# Design review: an antibody Fv against a glutaredoxin family protein

The target was a glutaredoxin family protein from a Gammaproteobacteria bacterium.

Target sequence: MIEFKVYSRSGCHLCEDLLQQLYALQQTHDFSVTEVDVDLSPQLIRRYGSQVPVVTCGDEQICHYFLDQAAILNKLVV

Starting Fv, with heavy (H:) and light (L:) chains each numbered sequentially: VH: QVQLVQSGAEVKKPGASVKVSCKAFGYTFTTYLIHWVRQAPGQGLEWVGWIDFDDGKTRYAQKFQGRVTMTRDTSISTAYMELSRLRSDDTAVYYCARPEDIDSMALESWGQGTMVTVSS VL: DIQMTQSPSSVSASVGDRVTIACQASQYVSKSLNWYQQRPGKAPQLLIYKVSNLQSGVPSRFSGSGSGTDFTLTINSLQPEDFATYYCQQAYTQVSTFGGGTKLEIK

All structures and outcomes described here were computed from models of the binding interface, not measured.

## Step 1: L:Ala91Asp

Grafting L:Ala91Asp onto the starting design loosened its predicted grip on the target. The alanine, in CDR-L3, had just grazed target Phe66, and the aspartate variant could not be placed reliably on the target. A charge may have been unwelcome beside an aromatic ring, but no new contacts were available to confirm this. The starting design was kept.

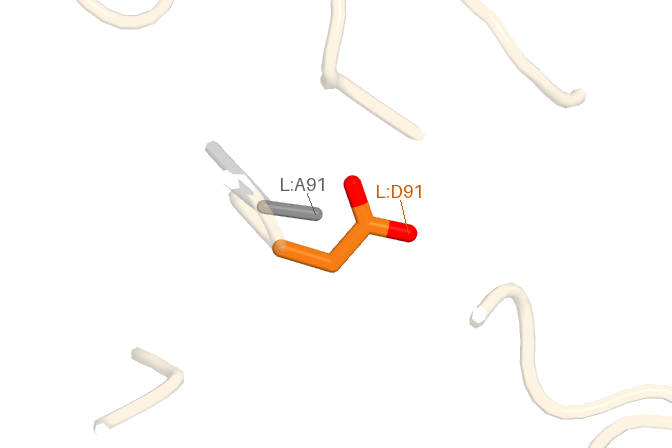
Close-up of L:Ala91Asp, with the old side chain gray and the new one orange; target residues, blue in other close-ups, are too distant to be drawn. Throughout, dashed lines are the polar contacts of just the one model drawn; the text counts only contacts that most of the models share.

## Step 2: H:Ile102Pro, L:Lys31Ser and L:Ala91Leu

The modelled interaction suffered greatly with H:Ile102Pro, L:Lys31Ser and L:Ala91Leu. H:Ile102 in CDR-H3 had rested against target Tyr65, L:Ala91 had brushed target Phe66, and L:Lys31 in CDR-L1 had made no consistent contact. The variant had no dependable binding geometry and was dropped. Proline could have distorted the loop facing Tyr65, although the three effects could not be separated.

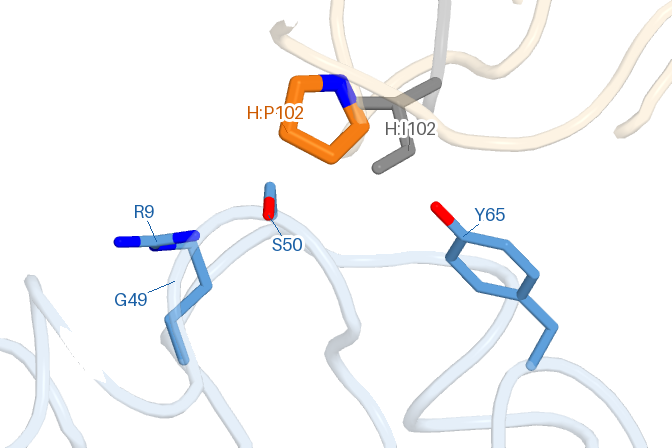
H:Ile102Pro, shown with target Arg9, Gly49, Ser50 and Tyr65.

## Step 3: H:Thr31Ser, L:Thr93Val and L:Gln94Leu

The verdict on H:Thr31Ser, L:Thr93Val and L:Gln94Leu was sharply reduced predicted binding. L:Gln94 in CDR-L3 had lain across target Phe66, Leu67 and Asp68. The threonines had made only glancing contacts, H:Thr31 with target Tyr65 and L:Thr93 with target Gln21 and Phe66. Making neighbouring polar positions hydrophobic may have been costly, but the new complex was too uncertain to show a cause. None of the replacements was retained.

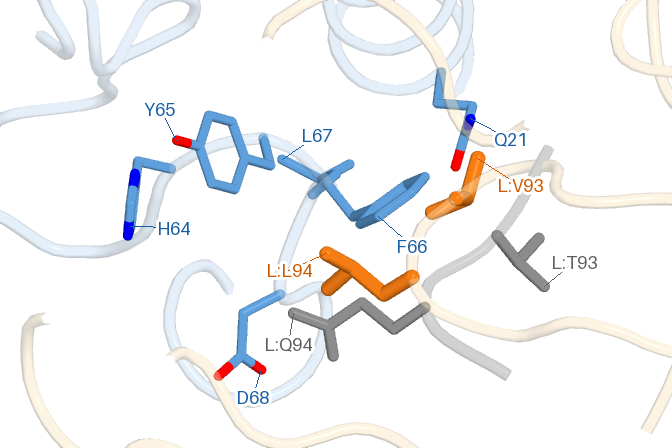
L:Gln94Leu and L:Thr93Val, overlaid on the earlier design's pose, with target Gln21 and His64 through Asp68.

## Step 4: H:Leu33Thr, H:Asp54Gly and H:Asp55Trp

Introducing H:Leu33Thr, H:Asp54Gly and H:Asp55Trp greatly weakened the computed hold on the target. H:Leu33 in CDR-H1 had pressed against target Tyr65, while H:Asp54 and H:Asp55 in CDR-H2 had skimmed target Gln51 and His64, respectively. No trustworthy arrangement emerged for the variant, which was discarded. Lost hydrophobic contact and crowding by tryptophan were both plausible causes.

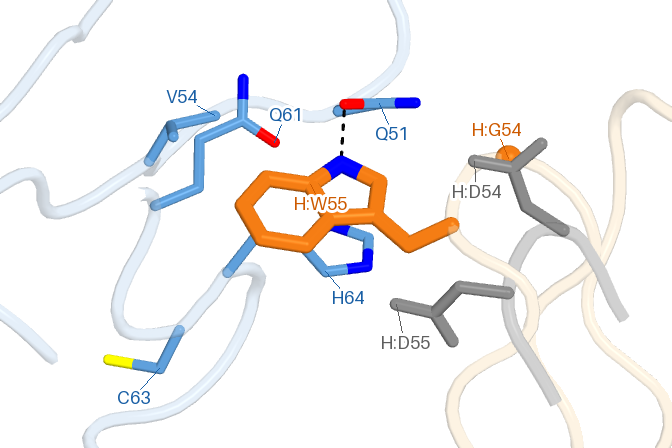
H:Asp55Trp and H:Asp54Gly, with target Gln51, Val54, Gln61, Cys63 and His64.

## Step 5: H:Thr31Ala, H:Asp52Lys and L:Lys50Asn

With H:Thr31Ala, H:Asp52Lys and L:Lys50Asn, the predicted interaction suffered badly. H:Asp52 had hydrogen-bonded to target His64, L:Lys50 in CDR-L2 had leaned on target His13, and H:Thr31 had scarcely reached target Tyr65. Lysine could not have offered the hydrogen-bond acceptor that aspartate did, but with three changes and an unresolved placement, that explanation remained a guess. The starting design stayed the best design so far.

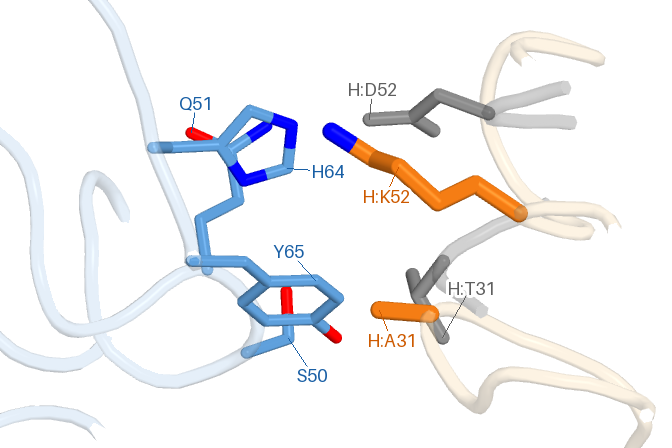
H:Asp52Lys and H:Thr31Ala, with target Ser50, Gln51, His64 and Tyr65.

## Step 6: H:Trp50Val

The computed verdict on H:Trp50Val was reduced binding. This CDR-H2 tryptophan had met target Phe66 only lightly, yet the valine variant settled into no reliable orientation and was rejected. The large ring may have supported the shape of the binding site more than its slight target contact suggested.

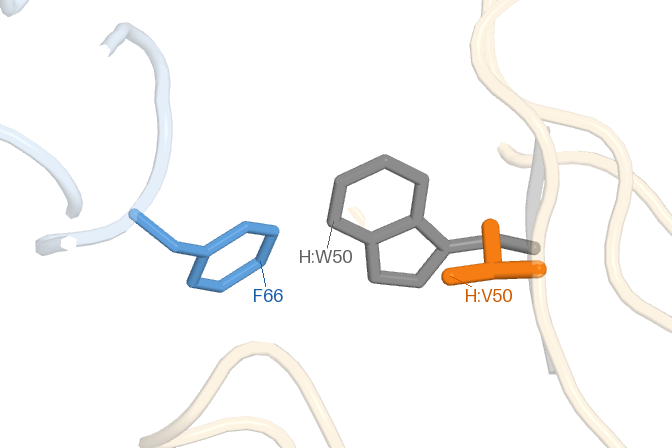
H:Trp50Val, shown with target Phe66.

## Step 7: L:Ser30Arg

Grafting L:Ser30Arg onto the best design so far greatly improved its predicted grip. The CDR-L1 serine had hydrogen-bonded to target Gln20. Arginine instead lay along target Glu16, formed salt bridges with Glu16 and Asp17, and hydrogen-bonded to both the side chain and backbone of His13 in the same helix.

Its length and positively charged guanidinium group apparently suited this acidic surface, where a short, neutral serine could offer much less. Elsewhere, L:Gln94 lost its contact with target Asp68. The replacement was carried forward.

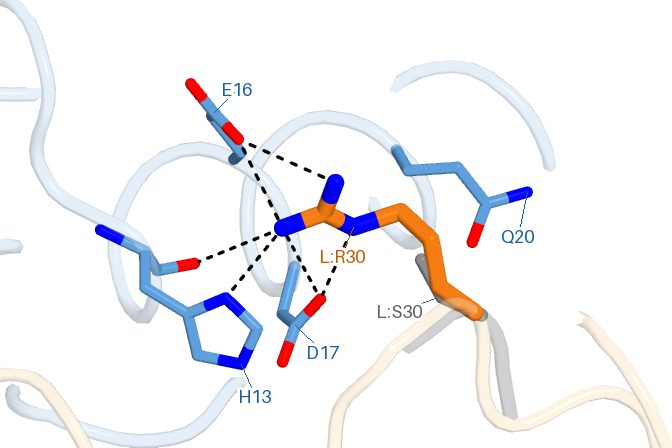
L:Ser30Arg, with target His13, Glu16, Asp17 and Gln20.

## Step 8: L:Lys31Ser

The modelled interaction between the target and the L:Lys31Ser variant was essentially unaffected. Lysine and serine both just brushed target His13, suggesting that this side chain contributed little. The neighbouring L:Arg30 lost its hydrogen bond to the His13 backbone without an evident net cost. The replacement was not adopted.

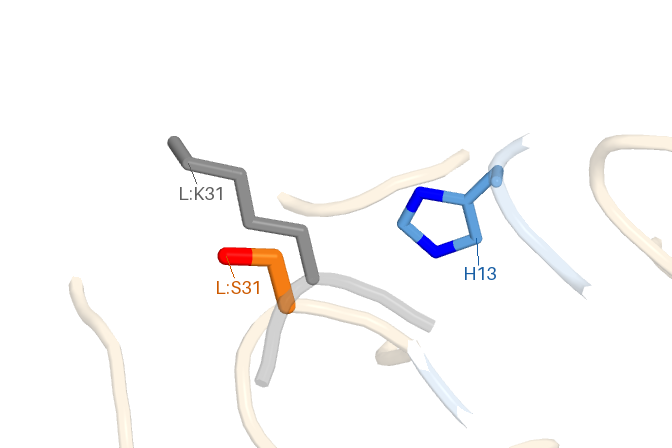
L:Lys31Ser, shown with target His13.

## Step 9: L:Lys31Ser, L:Ala91Asp and L:Gln94Glu

For L:Lys31Ser, L:Ala91Asp and L:Gln94Glu together, the verdict was much weaker predicted binding. Beforehand, L:Lys31 had grazed target His13, L:Ala91 had grazed target Asp17 and Phe66, and L:Gln94 had rested on Phe66. The variant's contacts could not be established. L:Ala91Asp was a reasonable suspect, given step 1 and the nearby negative charge of Asp17, but this combination did not isolate it. All three were set aside.

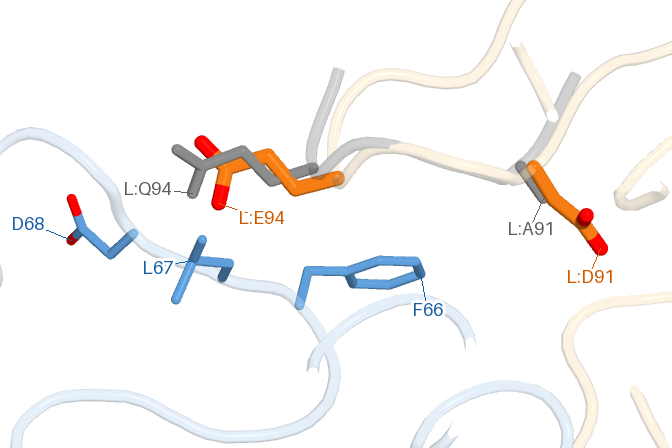
L:Gln94Glu and L:Ala91Asp, with target Phe66, Leu67 and Asp68.

## Step 10: H:Tyr32Gly, H:Asp54Gly and L:Gln94Glu

Adding H:Tyr32Gly, H:Asp54Gly and L:Gln94Glu greatly tightened the computed grip on the target. H:Tyr32 in CDR-H1 had made no persistent contact, whereas its glycine successor lightly touched target Tyr65. H:Gly54 gave up the aspartate's faint contact with target Gln51. L:Glu94 stayed against target Phe66 but brought a negative charge close to target Asp68, which also gained a salt bridge from H:Lys57.

The glycines may have let the heavy-chain loops adjust, and removing H:Asp54 may have freed H:Lys57 to reach the target. No single replacement could be credited, and both H:Asp54Gly and L:Gln94Glu had appeared in combinations that fared much worse. All three were carried forward alongside L:Arg30.

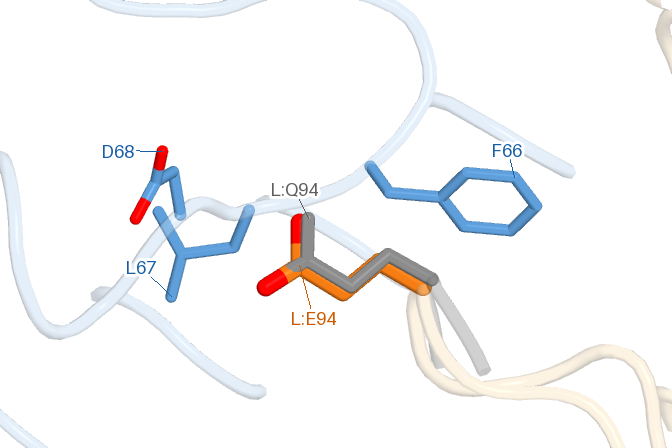
L:Gln94Glu, with target Phe66, Leu67 and Asp68.

## Step 11: H:Trp50Val, H:Asp52Gln and L:Glu94His

The predicted interaction suffered heavily under H:Trp50Val, H:Asp52Gln and L:Glu94His. H:Trp50 had by now joined L:Glu94 in close contact with target Phe66, and H:Asp52 still hydrogen-bonded to target His64. No credible placement was found for the variant, and it was dropped. Any relief from removing the negative charge near target Asp68 was evidently outweighed. Valine had already been unfavorable alone, though its share here was unknown.

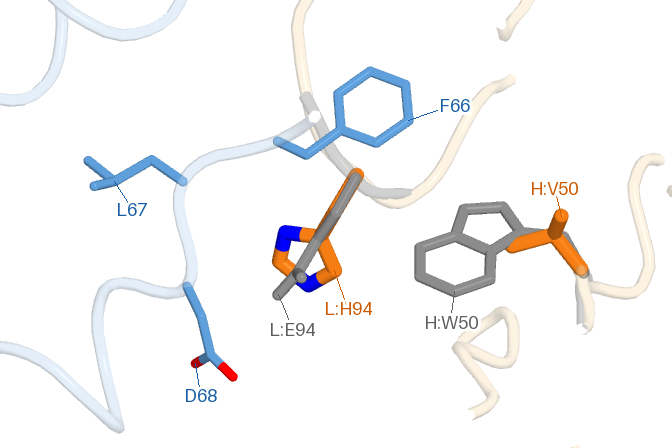
L:Glu94His and H:Trp50Val, overlaid on the earlier design's pose, with target Phe66, Leu67 and Asp68.

## Step 12: L:Lys50Gly

The verdict on L:Lys50Gly was reduced binding in the model. Lysine had lain against target His13, while glycine kept no stable contact with the target. The simplest inference was that the long side chain supplied a useful surface for the histidine ring. Lysine was retained.

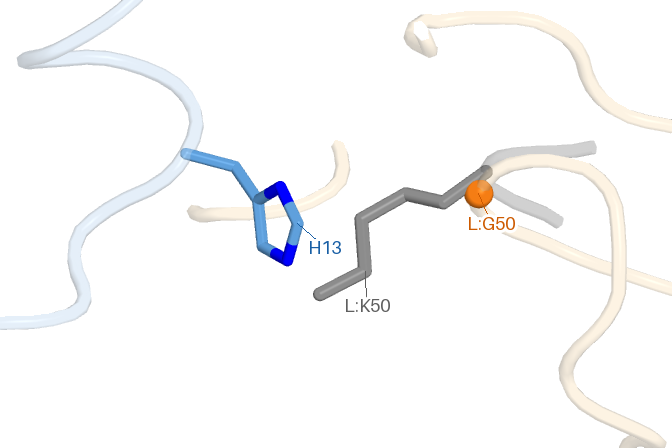
L:Lys50Gly, shown with target His13.

## Step 13: H:Leu33Trp

Grafting H:Leu33Trp onto the best design so far severely loosened its predicted grip. Leucine had sat against target Tyr65, and tryptophan reached both Tyr65 and Phe66. However, the Fv shifted on the target, H:Trp50 lost its packing against Phe66, and H:Asp52 lost its hydrogen bond to target His64. The indole was probably too bulky, gaining contact at its neighbours' expense. Leucine stayed.

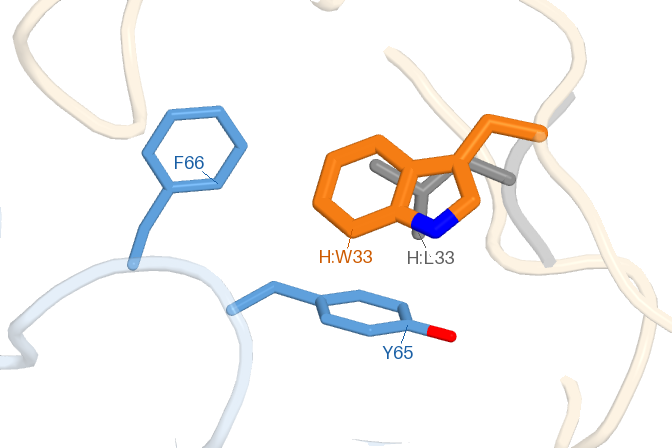
H:Leu33Trp, with target Tyr65 and Phe66.

## Step 14: L:Ala91Asp

When L:Ala91Asp was made alone in the best design so far, the computed interaction suffered. Like alanine, aspartate only skirted target Asp17 and Phe66. H:Leu33 gained contact with Phe66, but H:Asp103 in CDR-H3 lost its contact with target His13 and its hydrogen bond to the backbone of target Leu14. Extra bulk or negative charge near Asp17 may have disturbed how CDR-H3 met the helix. Alanine was kept.

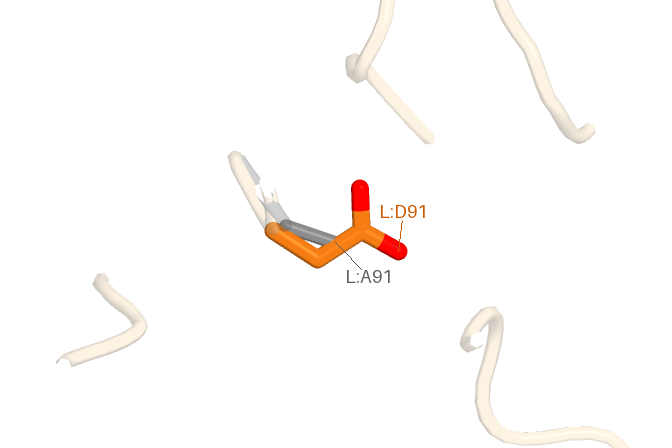
L:Ala91Asp, with no target residue near enough to be drawn.

## Step 15: L:Lys50Ser

The predicted verdict on L:Lys50Ser was weaker binding. Serine preserved only a trace of the lysine's contact with target His13 and was not adopted. Together with the glycine result, this suggested that the position needed reach, although neither replacement separated the value of length from that of positive charge.

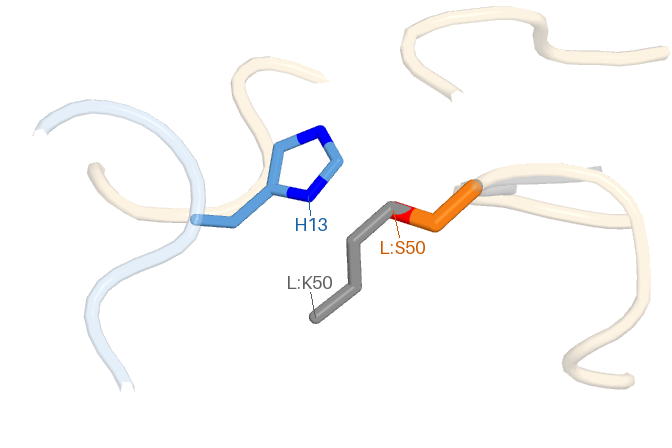
L:Lys50Ser, shown with target His13.

## Step 16: L:Thr93Tyr

Introducing L:Thr93Tyr loosened the modelled hold on the target. The CDR-L3 threonine had lightly touched target Gln21 and Phe66, whereas tyrosine made fuller contact with Gln21 alone. These contacts did not readily explain the decline. Threonine was retained.

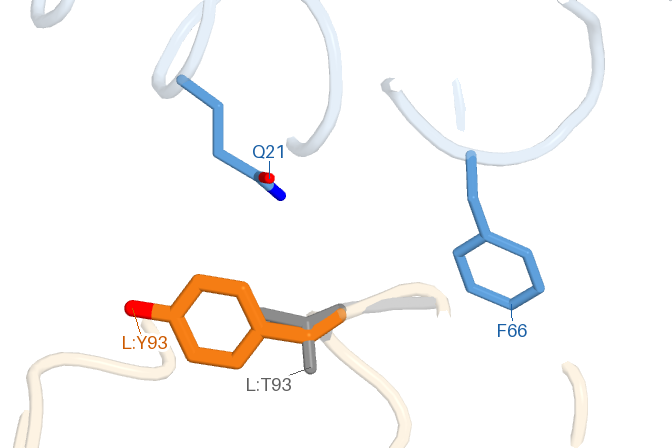
L:Thr93Tyr, with target Gln21 and Phe66.

## The resulting design

The best design overall came from step 10 and carried H:Tyr32Gly, H:Asp54Gly, L:Ser30Arg and L:Gln94Glu. Its predicted binding was far better than that of the starting Fv, and its interface was modelled with confidence.

Final sequences: VH: QVQLVQSGAEVKKPGASVKVSCKAFGYTFTTGLIHWVRQAPGQGLEWVGWIDFGDGKTRYAQKFQGRVTMTRDTSISTAYMELSRLRSDDTAVYYCARPEDIDSMALESWGQGTMVTVSS VL: DIQMTQSPSSVSASVGDRVTIACQASQYVRKSLNWYQQRPGKAPQLLIYKVSNLQSGVPSRFSGSGSGTDFTLTINSLQPEDFATYYCQQAYTEVSTFGGGTKLEIK

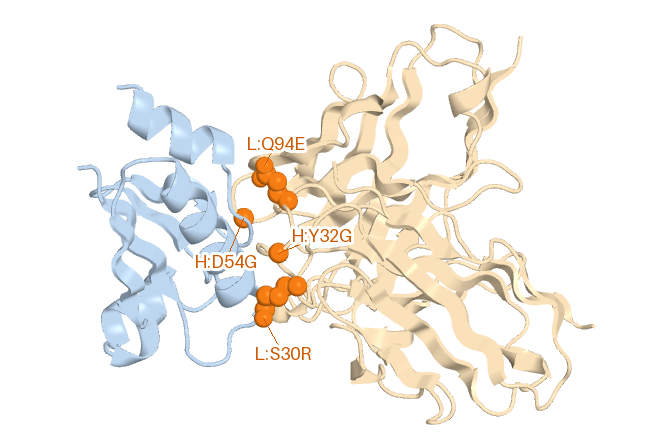
The whole final complex, with the target pale blue, the binder pale orange and the side chains that differ from the start as orange spheres.

## What the predictions favored

At the target helix bearing His13, Glu16 and Asp17, the predictions favored a long, positively charged hydrogen-bond donor: L:Ser30Arg was the only single replacement to bring a gain. L:Ser32 added hydrogen bonds to target His13 and Asp17, and H:Asp103 bonded to the backbone of target His13 and Leu14. L:Lys50 served better against His13 than either short alternative. Farther along the helix, the aromatic L:Tyr28 and L:Tyr92 covered target Gln20 and Gln21, respectively, though neither was varied.

Around target Tyr65 and Phe66, the preferred models used closely fitted hydrophobic side chains at H:Leu33, H:Trp50, H:Ile102 and H:Met105. Polar partners flanked this patch, with H:Asp52 hydrogen-bonding to target His64 and the positive H:Lys57 and H:Arg59 pairing with target Asp68. The two new glycines and L:Glu94 were supported only as a set, so they did not establish a preference for an acid beside Asp68.

The predictions argued against aspartate in place of the small L:Ala91, against shortening L:Lys50 or H:Trp50, and against large aromatic replacements at H:Leu33 or L:Thr93. Overall, they favored matching the target's acidic residues with positive charge while preserving the fit around its aromatic loop.